# Substitutions in a minibinder against an Acinetobacter DUF1877 protein

The target is a DUF1877 domain-containing protein from Acinetobacter.

Target sequence: MDAFLFSIAPNDLENLMLDAYSMEDIEHAPNLQQQIDLGKLWPVLDQVLSQHSSASLSLHDLIYAEYPISEHPKLKPVARYNPAVHVMELTQALEQISTEDLQKYCRQHRPTSDVAQLLGDNTAELDQAELTLLLTQLKSFYRNAMQQNHAVISLIAENLRPKRLI

Starting binder: MSEGGISPEDLSRIPRLFFVFSYSKNEENKKRALRKLRKIAKRLGDEELEEFLEEVETEPPEVQRRLIREFMRRKYERQ

This is the structural model for those sequences.
């Protein structure tokens, strides 16, 4: 299960929502500004981030996003987005989570059954250095998106092949 | 749910086109969303959707959002 995040200007997101026909059109959309490949350990990172949610802000949205772009019973790929205002809220909360918080959580908790199912064979190979790097990269991605007043697109599916951004 | 060549992609586009129609601050994009919804309705042969789009177009934005939410729940969501 692959996961990618992209940043995009709000008006370009709106044109994408108007013009995209298929998941491939979303995956290869023009005007994407940033891209991050969340790798194999994103389900573990999502579990840690979700632990820091509040009653008014779900940090599960950092990886899965808040609103659907593509949500149909017959379309397995999931495309969702965070509006720029939500990106700002999420980023401010993300900045409060230290690498020590991540490492402490990983020492005290095991992957949930749902997370273990997403990890598959990788469940026994949790690399804290790799998770710490992923958290750092996620913070950099969201900080840049917030500074640019961008929305964020989340793509979670098997065999994603986005265009490489330079 | 697909019968007789119904496109899954067309069905997946309906919710996001309604979202743009309901919430966009760009009037041109709201018109584009509505036009695309009408084309989809004709392509699907969905008279209920065609009639709804005519009814909702003339309503104030807050009423449009409520009517769309009710329509989408009634027509597309499982109970």

All structures and binding outcomes here are computed predictions, not measurements.

## The helices facing target Leu18 and Tyr81

The first mutant is Asn29Gln, in the binder's second helix, where Asn29 hydrogen-bonds to target Glu14 and rests against Leu18. If this substitution goes ahead, the parent (the best design so far) is predicted to be the better binder. Gln29 still touches both residues, but its hydrogen bond moves to target Asn15. Binder Arg32 loses its own bond to Asn15, and binder Lys36 its salt bridge with target Asp19. The extra methylene probably carries the amide past its partner.

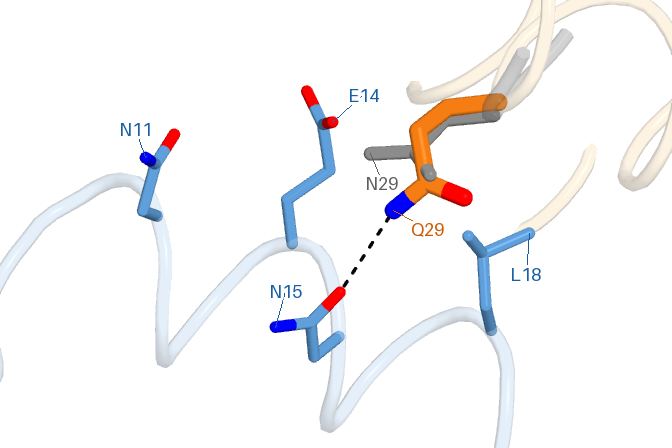
Asn29Gln, with the old side chain in gray, the new one in orange, and target Asn11, Glu14, Asn15 and Leu18 in blue. Here and below, any dashes link polar atoms that lie close in one sampled model; the description keeps to bonds found in a majority of the models.

Phe19Asn + Met72Lys changes a first-helix ring that leans on target Tyr81 and a fourth-helix residue with no steady target contact. The predicted outcome is an improvement, and this mutant becomes the parent. Asn19 hydrogen-bonds to Tyr81, binder Pro8 gains target His72 and Lys74, and binder Pro15 gains target Pro68, although some contacts of binder Glu9, Arg13 and Arg32 lapse. The smaller, polar residue may let the helix settle differently, but this pair alone cannot assign the credit.

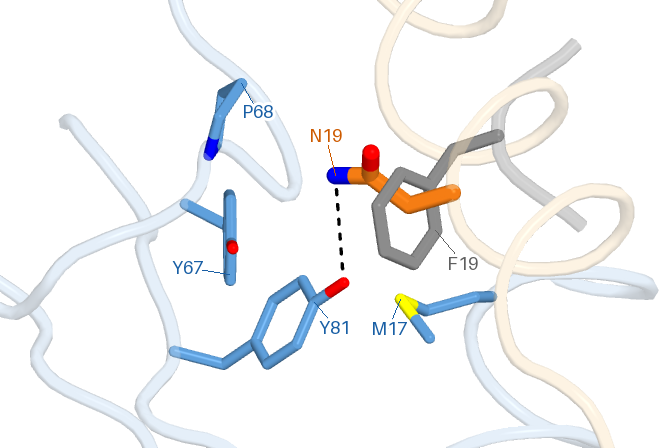
Phe19Asn beside target Met17, Tyr67, Pro68 and Tyr81.

Arg32Phe replaces a second-helix arginine that lies against target Leu18 and forms a salt bridge with Asp19. When it is introduced, predicted binding declines sharply, and the binder can no longer be placed reliably. Arginine offers a hydrocarbon stem to the leucine and a positive tip to the aspartate, and a phenyl ring presumably cannot do both jobs.

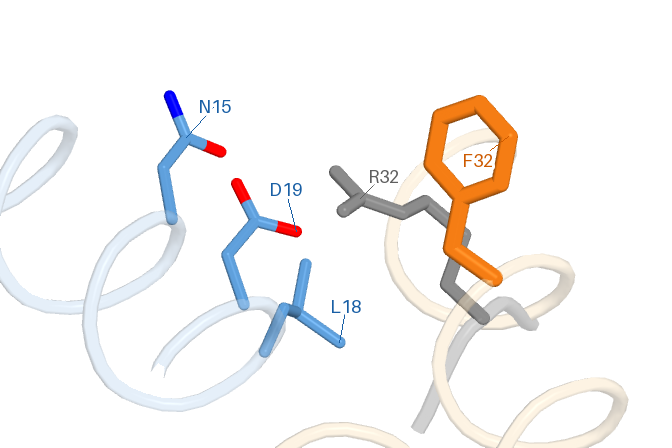
Arg32Phe with target Asn15, Leu18 and Asp19.

## The target's His72 loop and Glu14 patch

Pro8Gly + Pro15Arg removes two first-helix prolines. Pro8 sits against target His72, Lys74 and Leu75, and Pro15 against target Pro68. If both go in, the parent is expected to remain the stronger binder. Arg15 makes a salt bridge with target Glu71, but Gly8 only grazes His72, binder Leu11 leaves that histidine, and binder Asn19 loses its bond to Tyr81. Lost packing and rigidity may outweigh the new polar contacts, though either substitution could be responsible.

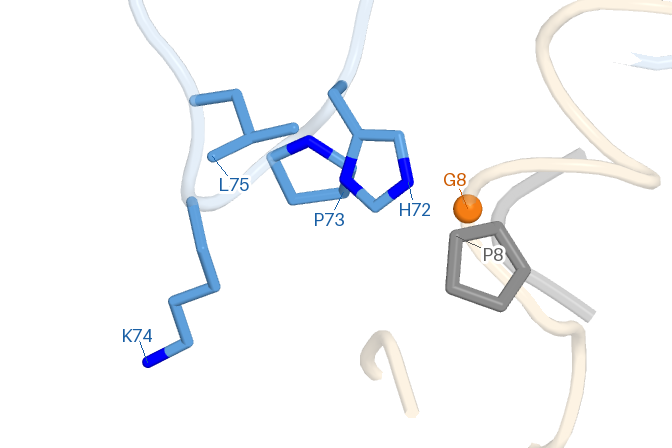
Pro8Gly with target His72, Pro73, Lys74 and Leu75.

Asn29Gln + Lys31Arg alters the asparagine bonded to target Glu14, along with a nearby lysine that has no lasting target contact. The computed result is a large loss. No dependable complex emerges, so there are no new contacts to read. Position 29 is the likelier cause, since it engages the target directly.

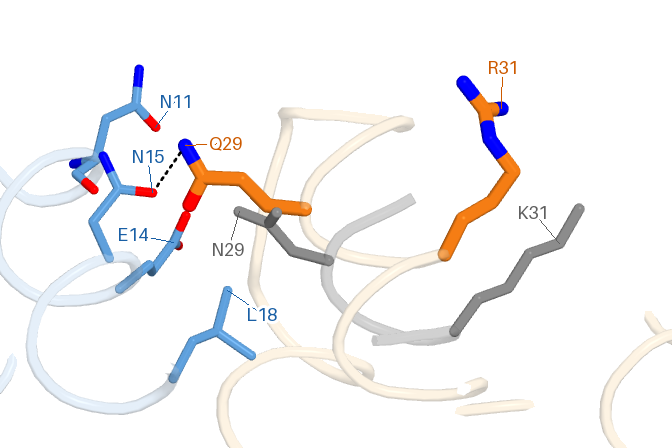
Asn29Gln + Lys31Arg near target Asn11, Glu14, Asn15 and Leu18.

Asn29Gln now comes alone, on a parent whose Asn29 still meets target Glu14 and Leu18. On its introduction, modelled binding falls steeply, again without a trustworthy pose. Lys31Arg is therefore not needed for the damage. Glutamine has now fared poorly in two backgrounds, which suggests that the amide's reach matters here.

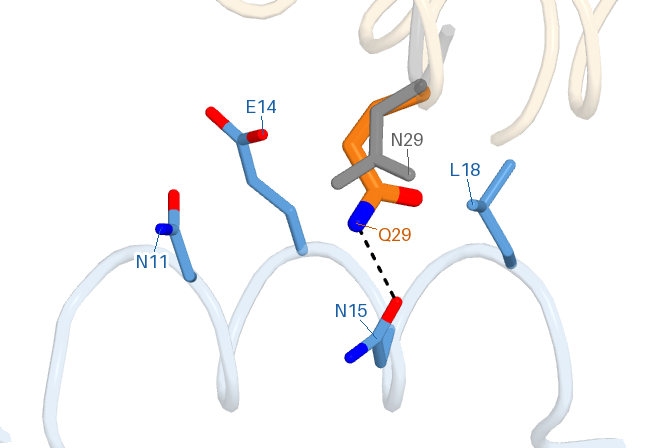
Asn29Gln among target Asn11, Glu14, Asn15 and Leu18.

Ser24Thr + Asn29Met changes the binder's hydrogen-bond partners for target Glu14, one in the loop after the first helix and one in the second helix. With this pair in place, the parent is predicted to bind far better, and the mutant's position is uncertain. Methionine cannot replace the amide's hydrogen bond, and threonine's methyl group may crowd the loop, but their effects are not separated.

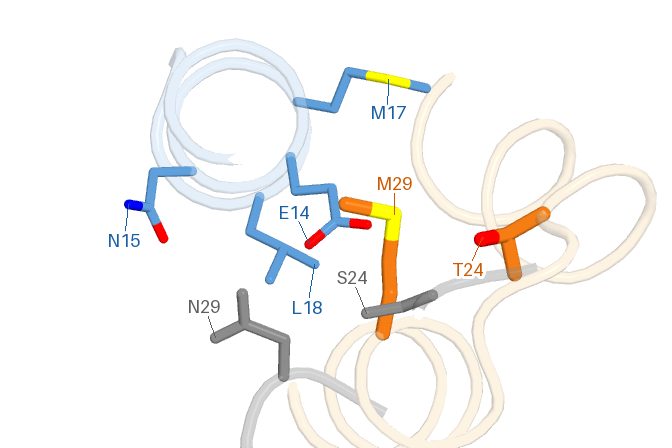
Ser24Thr + Asn29Met with target Glu14, Asn15, Met17 and Leu18.

Leu11Asn swaps out a first-helix leucine that rests on target His72. The predicted effect on engagement is a loss. Asn11 makes no steady target contact, and binder Pro8 comes away from His72, Lys74 and Leu75 as well. Leucine and proline seem to act as a single nonpolar patch, which a small polar residue breaks up.

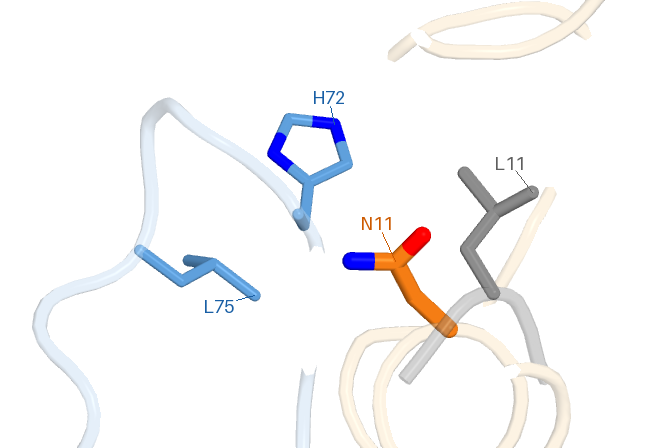
Leu11Asn beside target His72 and Leu75.

## Around target Tyr21 and Leu18

Glu9Lys + Ala33Ile involves a first-helix glutamate lying against target Tyr21 and a second-helix alanine that just brushes Leu18. When both enter the parent, predicted binding drops heavily, leaving no credible docked arrangement. Isoleucine may be too bulky beside Leu18, or the charge reversal may be unwelcome at the start of a helix.

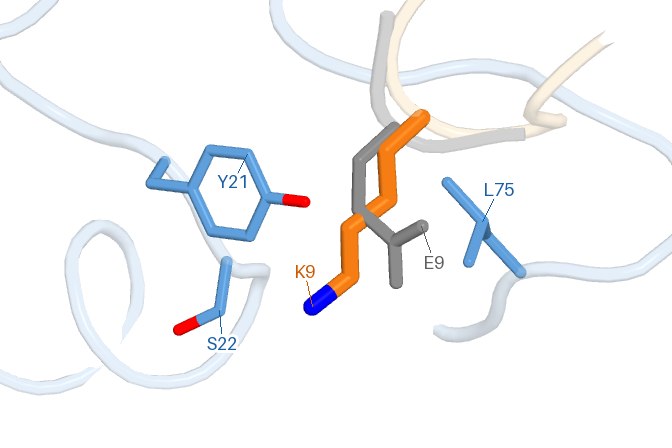
Glu9Lys, laid onto the earlier design's pose, with target Tyr21, Ser22 and Leu75.

Lys36Met changes a second-helix residue whose side chain touches target Leu18. If it is made, the parent is expected to keep the advantage. Met36 touches Leu18 too, and nothing else shifts, so the contacts do not explain the result. One possibility is that the positive charge helps near target Asp19 even without a steady salt bridge.

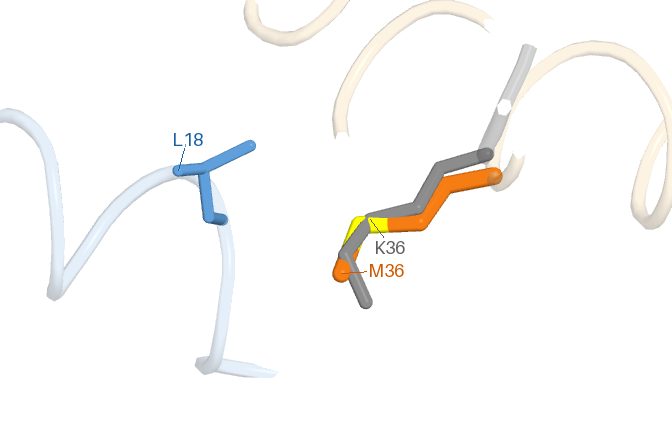
Lys36Met next to target Leu18.

Pro8Val + Asp10Glu replaces the proline against target His72, Lys74 and Leu75, plus a first-helix aspartate that skims Tyr21. The modelled outcome is weaker engagement. Both new residues keep the old contacts, but binder Glu9 slides from target Tyr21 to Ser22, and binder Asn19 loses its bond to Tyr81. The helix may be sitting differently, with neither substitution singled out as the cause.

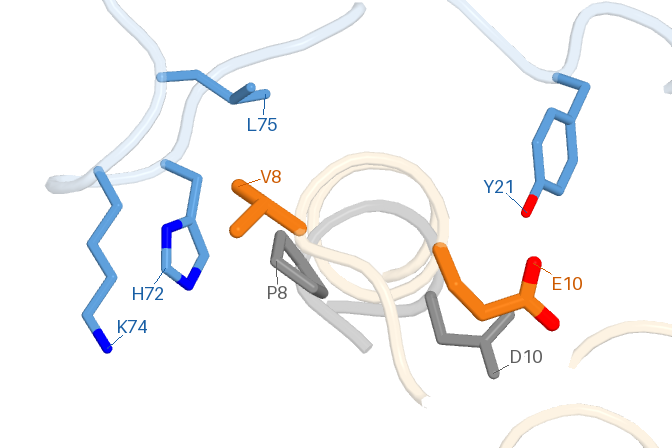
Pro8Val + Asp10Glu with target Tyr21, His72, Lys74 and Leu75.

Asp10Asn takes the charge off that same aspartate at the edge of target Tyr21. Once it is introduced, predicted binding declines. Asn10 still skims the ring, and binder Arg32 regains its bond to target Asn15. However, binder Pro8 loses target His72, Pro15 loses Pro68, and Asn19 loses its bond to Tyr81. Acidic residues often stabilize the first turn of a helix, so Asp10 may help by positioning its neighbours.

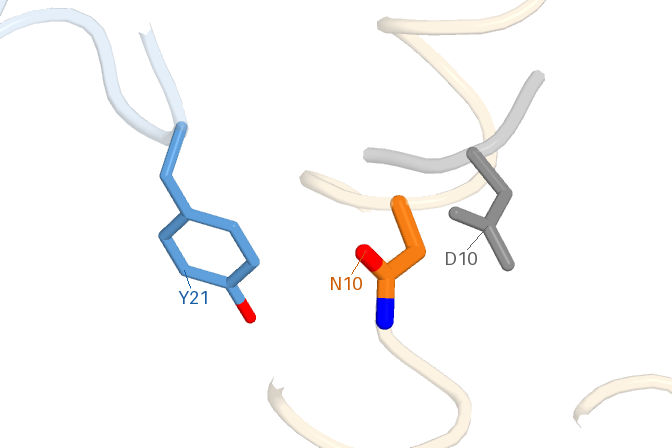
Asp10Asn beside target Tyr21.

## The target backbone at Met17 and nearby Tyr81

Arg16Trp + Ala33His changes both interface helices. Arg16 hydrogen-bonds to the backbone of target Met17, Ala20 and Ile69 while nestling against Met17 and Ile69, and Ala33 lightly touches Leu18. If these go ahead, the parent is predicted to be much the better binder, and the mutant finds no convincing placement. Tryptophan cannot reproduce arginine's fan of hydrogen-bond donors, which is a plausible cause, although histidine could also crowd Leu18.

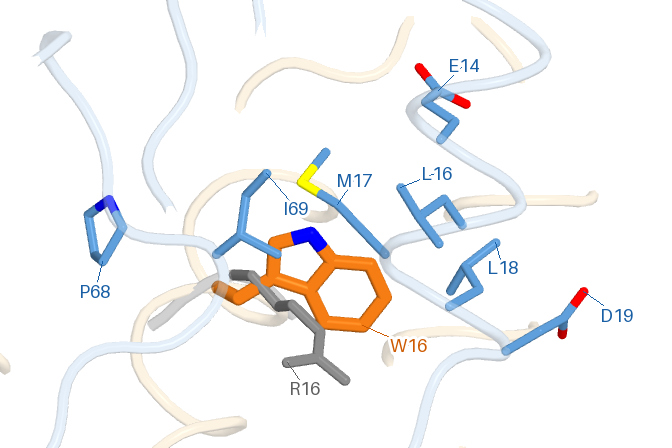
Arg16Trp, laid onto the earlier design's pose, with target Glu14, Leu16, Met17, Leu18, Asp19, Pro68 and Ile69.

Asn19Phe returns the residue bonded to target Tyr81 to its starting identity while keeping binder Lys72. The computed outcome is a loss. Phe19 only grazes target Met17 and Tyr81, binder Pro8 gives up His72 and Lys74, and binder Pro15 gives up Pro68. This isolates position 19 and supports a real contribution from asparagine, probably through both its hydrogen bond and the seating of the helix.

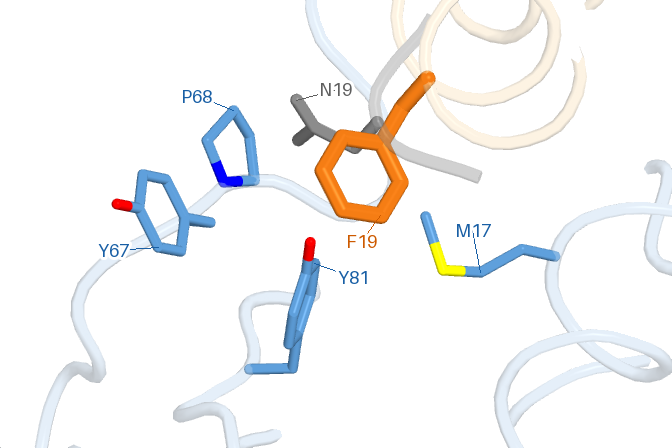
Asn19Phe with target Met17, Tyr67, Pro68 and Tyr81.

## The binder's connecting loop and the ends of its first helix

Ser24Asp replaces the loop serine that hydrogen-bonds to target Glu14. When it goes into the parent, predicted binding falls a long way, and no reliable complex is found. The likely reason is that a hydrogen-bond donor has become a carboxylate, which would repel the glutamate it faces.

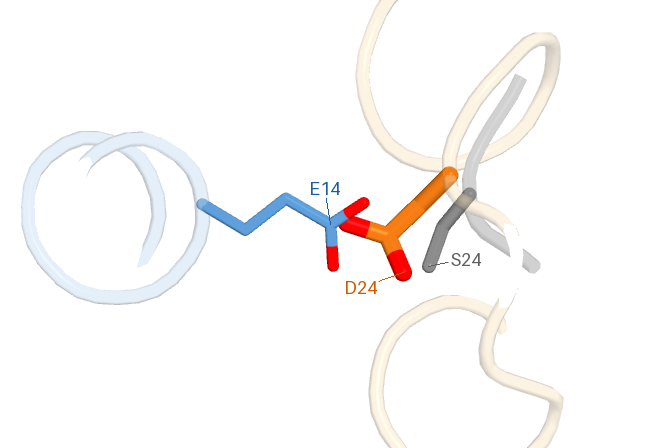
Ser24Asp, laid onto the earlier design's pose, beside target Glu14.

Asn26Asp lies in the same loop, at a residue with only a glancing contact to target Glu14. If it is made, the parent is predicted to be outperformed, so Asp26 is carried forward. The contact stays marginal and no others change, leaving the gain unexplained by the interface. Aspartate might stabilize the turn into the second helix.

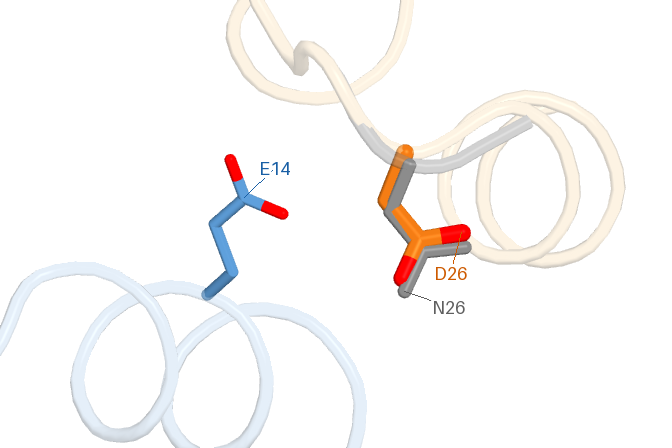
Asn26Asp near target Glu14.

Tyr23Phe removes a hydroxyl at the end of the first helix, from a residue with no persistent target contact. The predicted outcome for engagement is an improvement, and this mutant becomes the parent. Phe23 has no steady contact either, so the cause is unclear. A less polar ring may simply suit the binder's own packing.

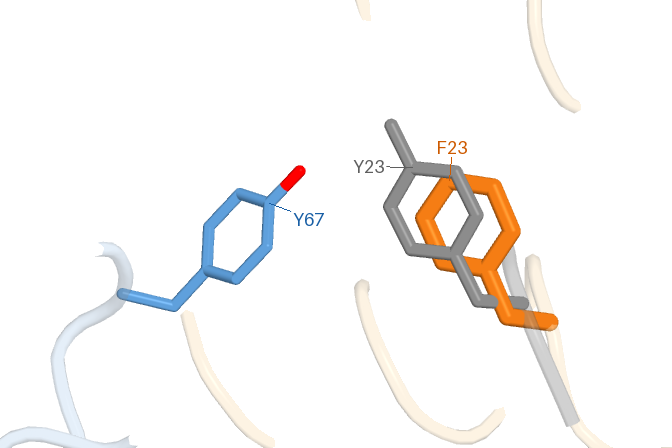
Tyr23Phe with target Tyr67.

Asp10Gln puts a longer, neutral side chain where aspartate brushes target Tyr21. When it is introduced, modelled binding declines. Gln10 touches the ring just as lightly, but binder Ser7 loses its hydrogen bond to Tyr21. As with the other variants at position 10, the disturbance appears at other residues, consistent with aspartate organizing the start of the helix.

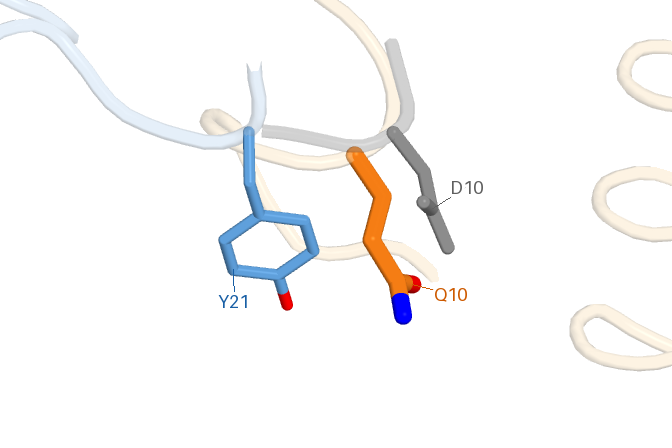
Asp10Gln next to target Tyr21.

## What the target's surface asks for

The best design carries Phe19Asn + Tyr23Phe + Asn26Asp + Met72Lys. It is predicted to bind far better than the starting binder, with a confidently modelled interface.

Final binder: MSEGGISPEDLSRIPRLFNVFSFSKDEENKKRALRKLRKIAKRLGDEELEEFLEEVETEPPEVQRRLIREFKRRKYERQ

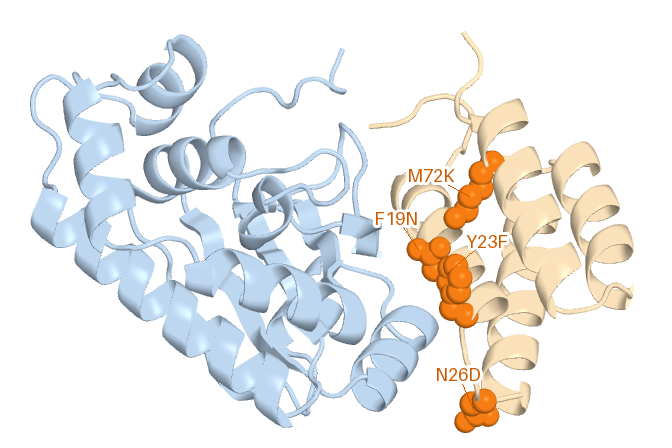
The whole final complex, with the target in pale blue, the binder in pale orange, and side chains that differ from the start as orange spheres.

The predictions favor short, neutral hydrogen-bond donors facing target Glu14, supplied by binder Ser24 and Asn29, and a small amide at binder position 19 for target Tyr81. Target Leu18 is covered by binder Leu17, Val20 and the stems of Arg32 and Lys36, with Arg32 also pairing with target Asp19. Binder Arg16 ties together separate stretches of target backbone and looks worth keeping, although it is never changed alone.

Along the first helix, the models prefer nonpolar packing from binder Pro8 and Leu11 against the target's His72 loop, and from Pro15 against target Pro68. Binder Ser7, Glu9 and Arg13 meet target Tyr21. Binder Asp10, Phe23 and Asp26 are favored despite little or no direct contact, so supporting positions deserve attention too.

The predictions argue against a longer side chain at binder position 29, an acid at 24, a small polar residue at 11, and removing the charge at 10, 32 or 36. Bulk at 33 and replacement of the interface prolines also look risky, though that evidence comes only from paired substitutions.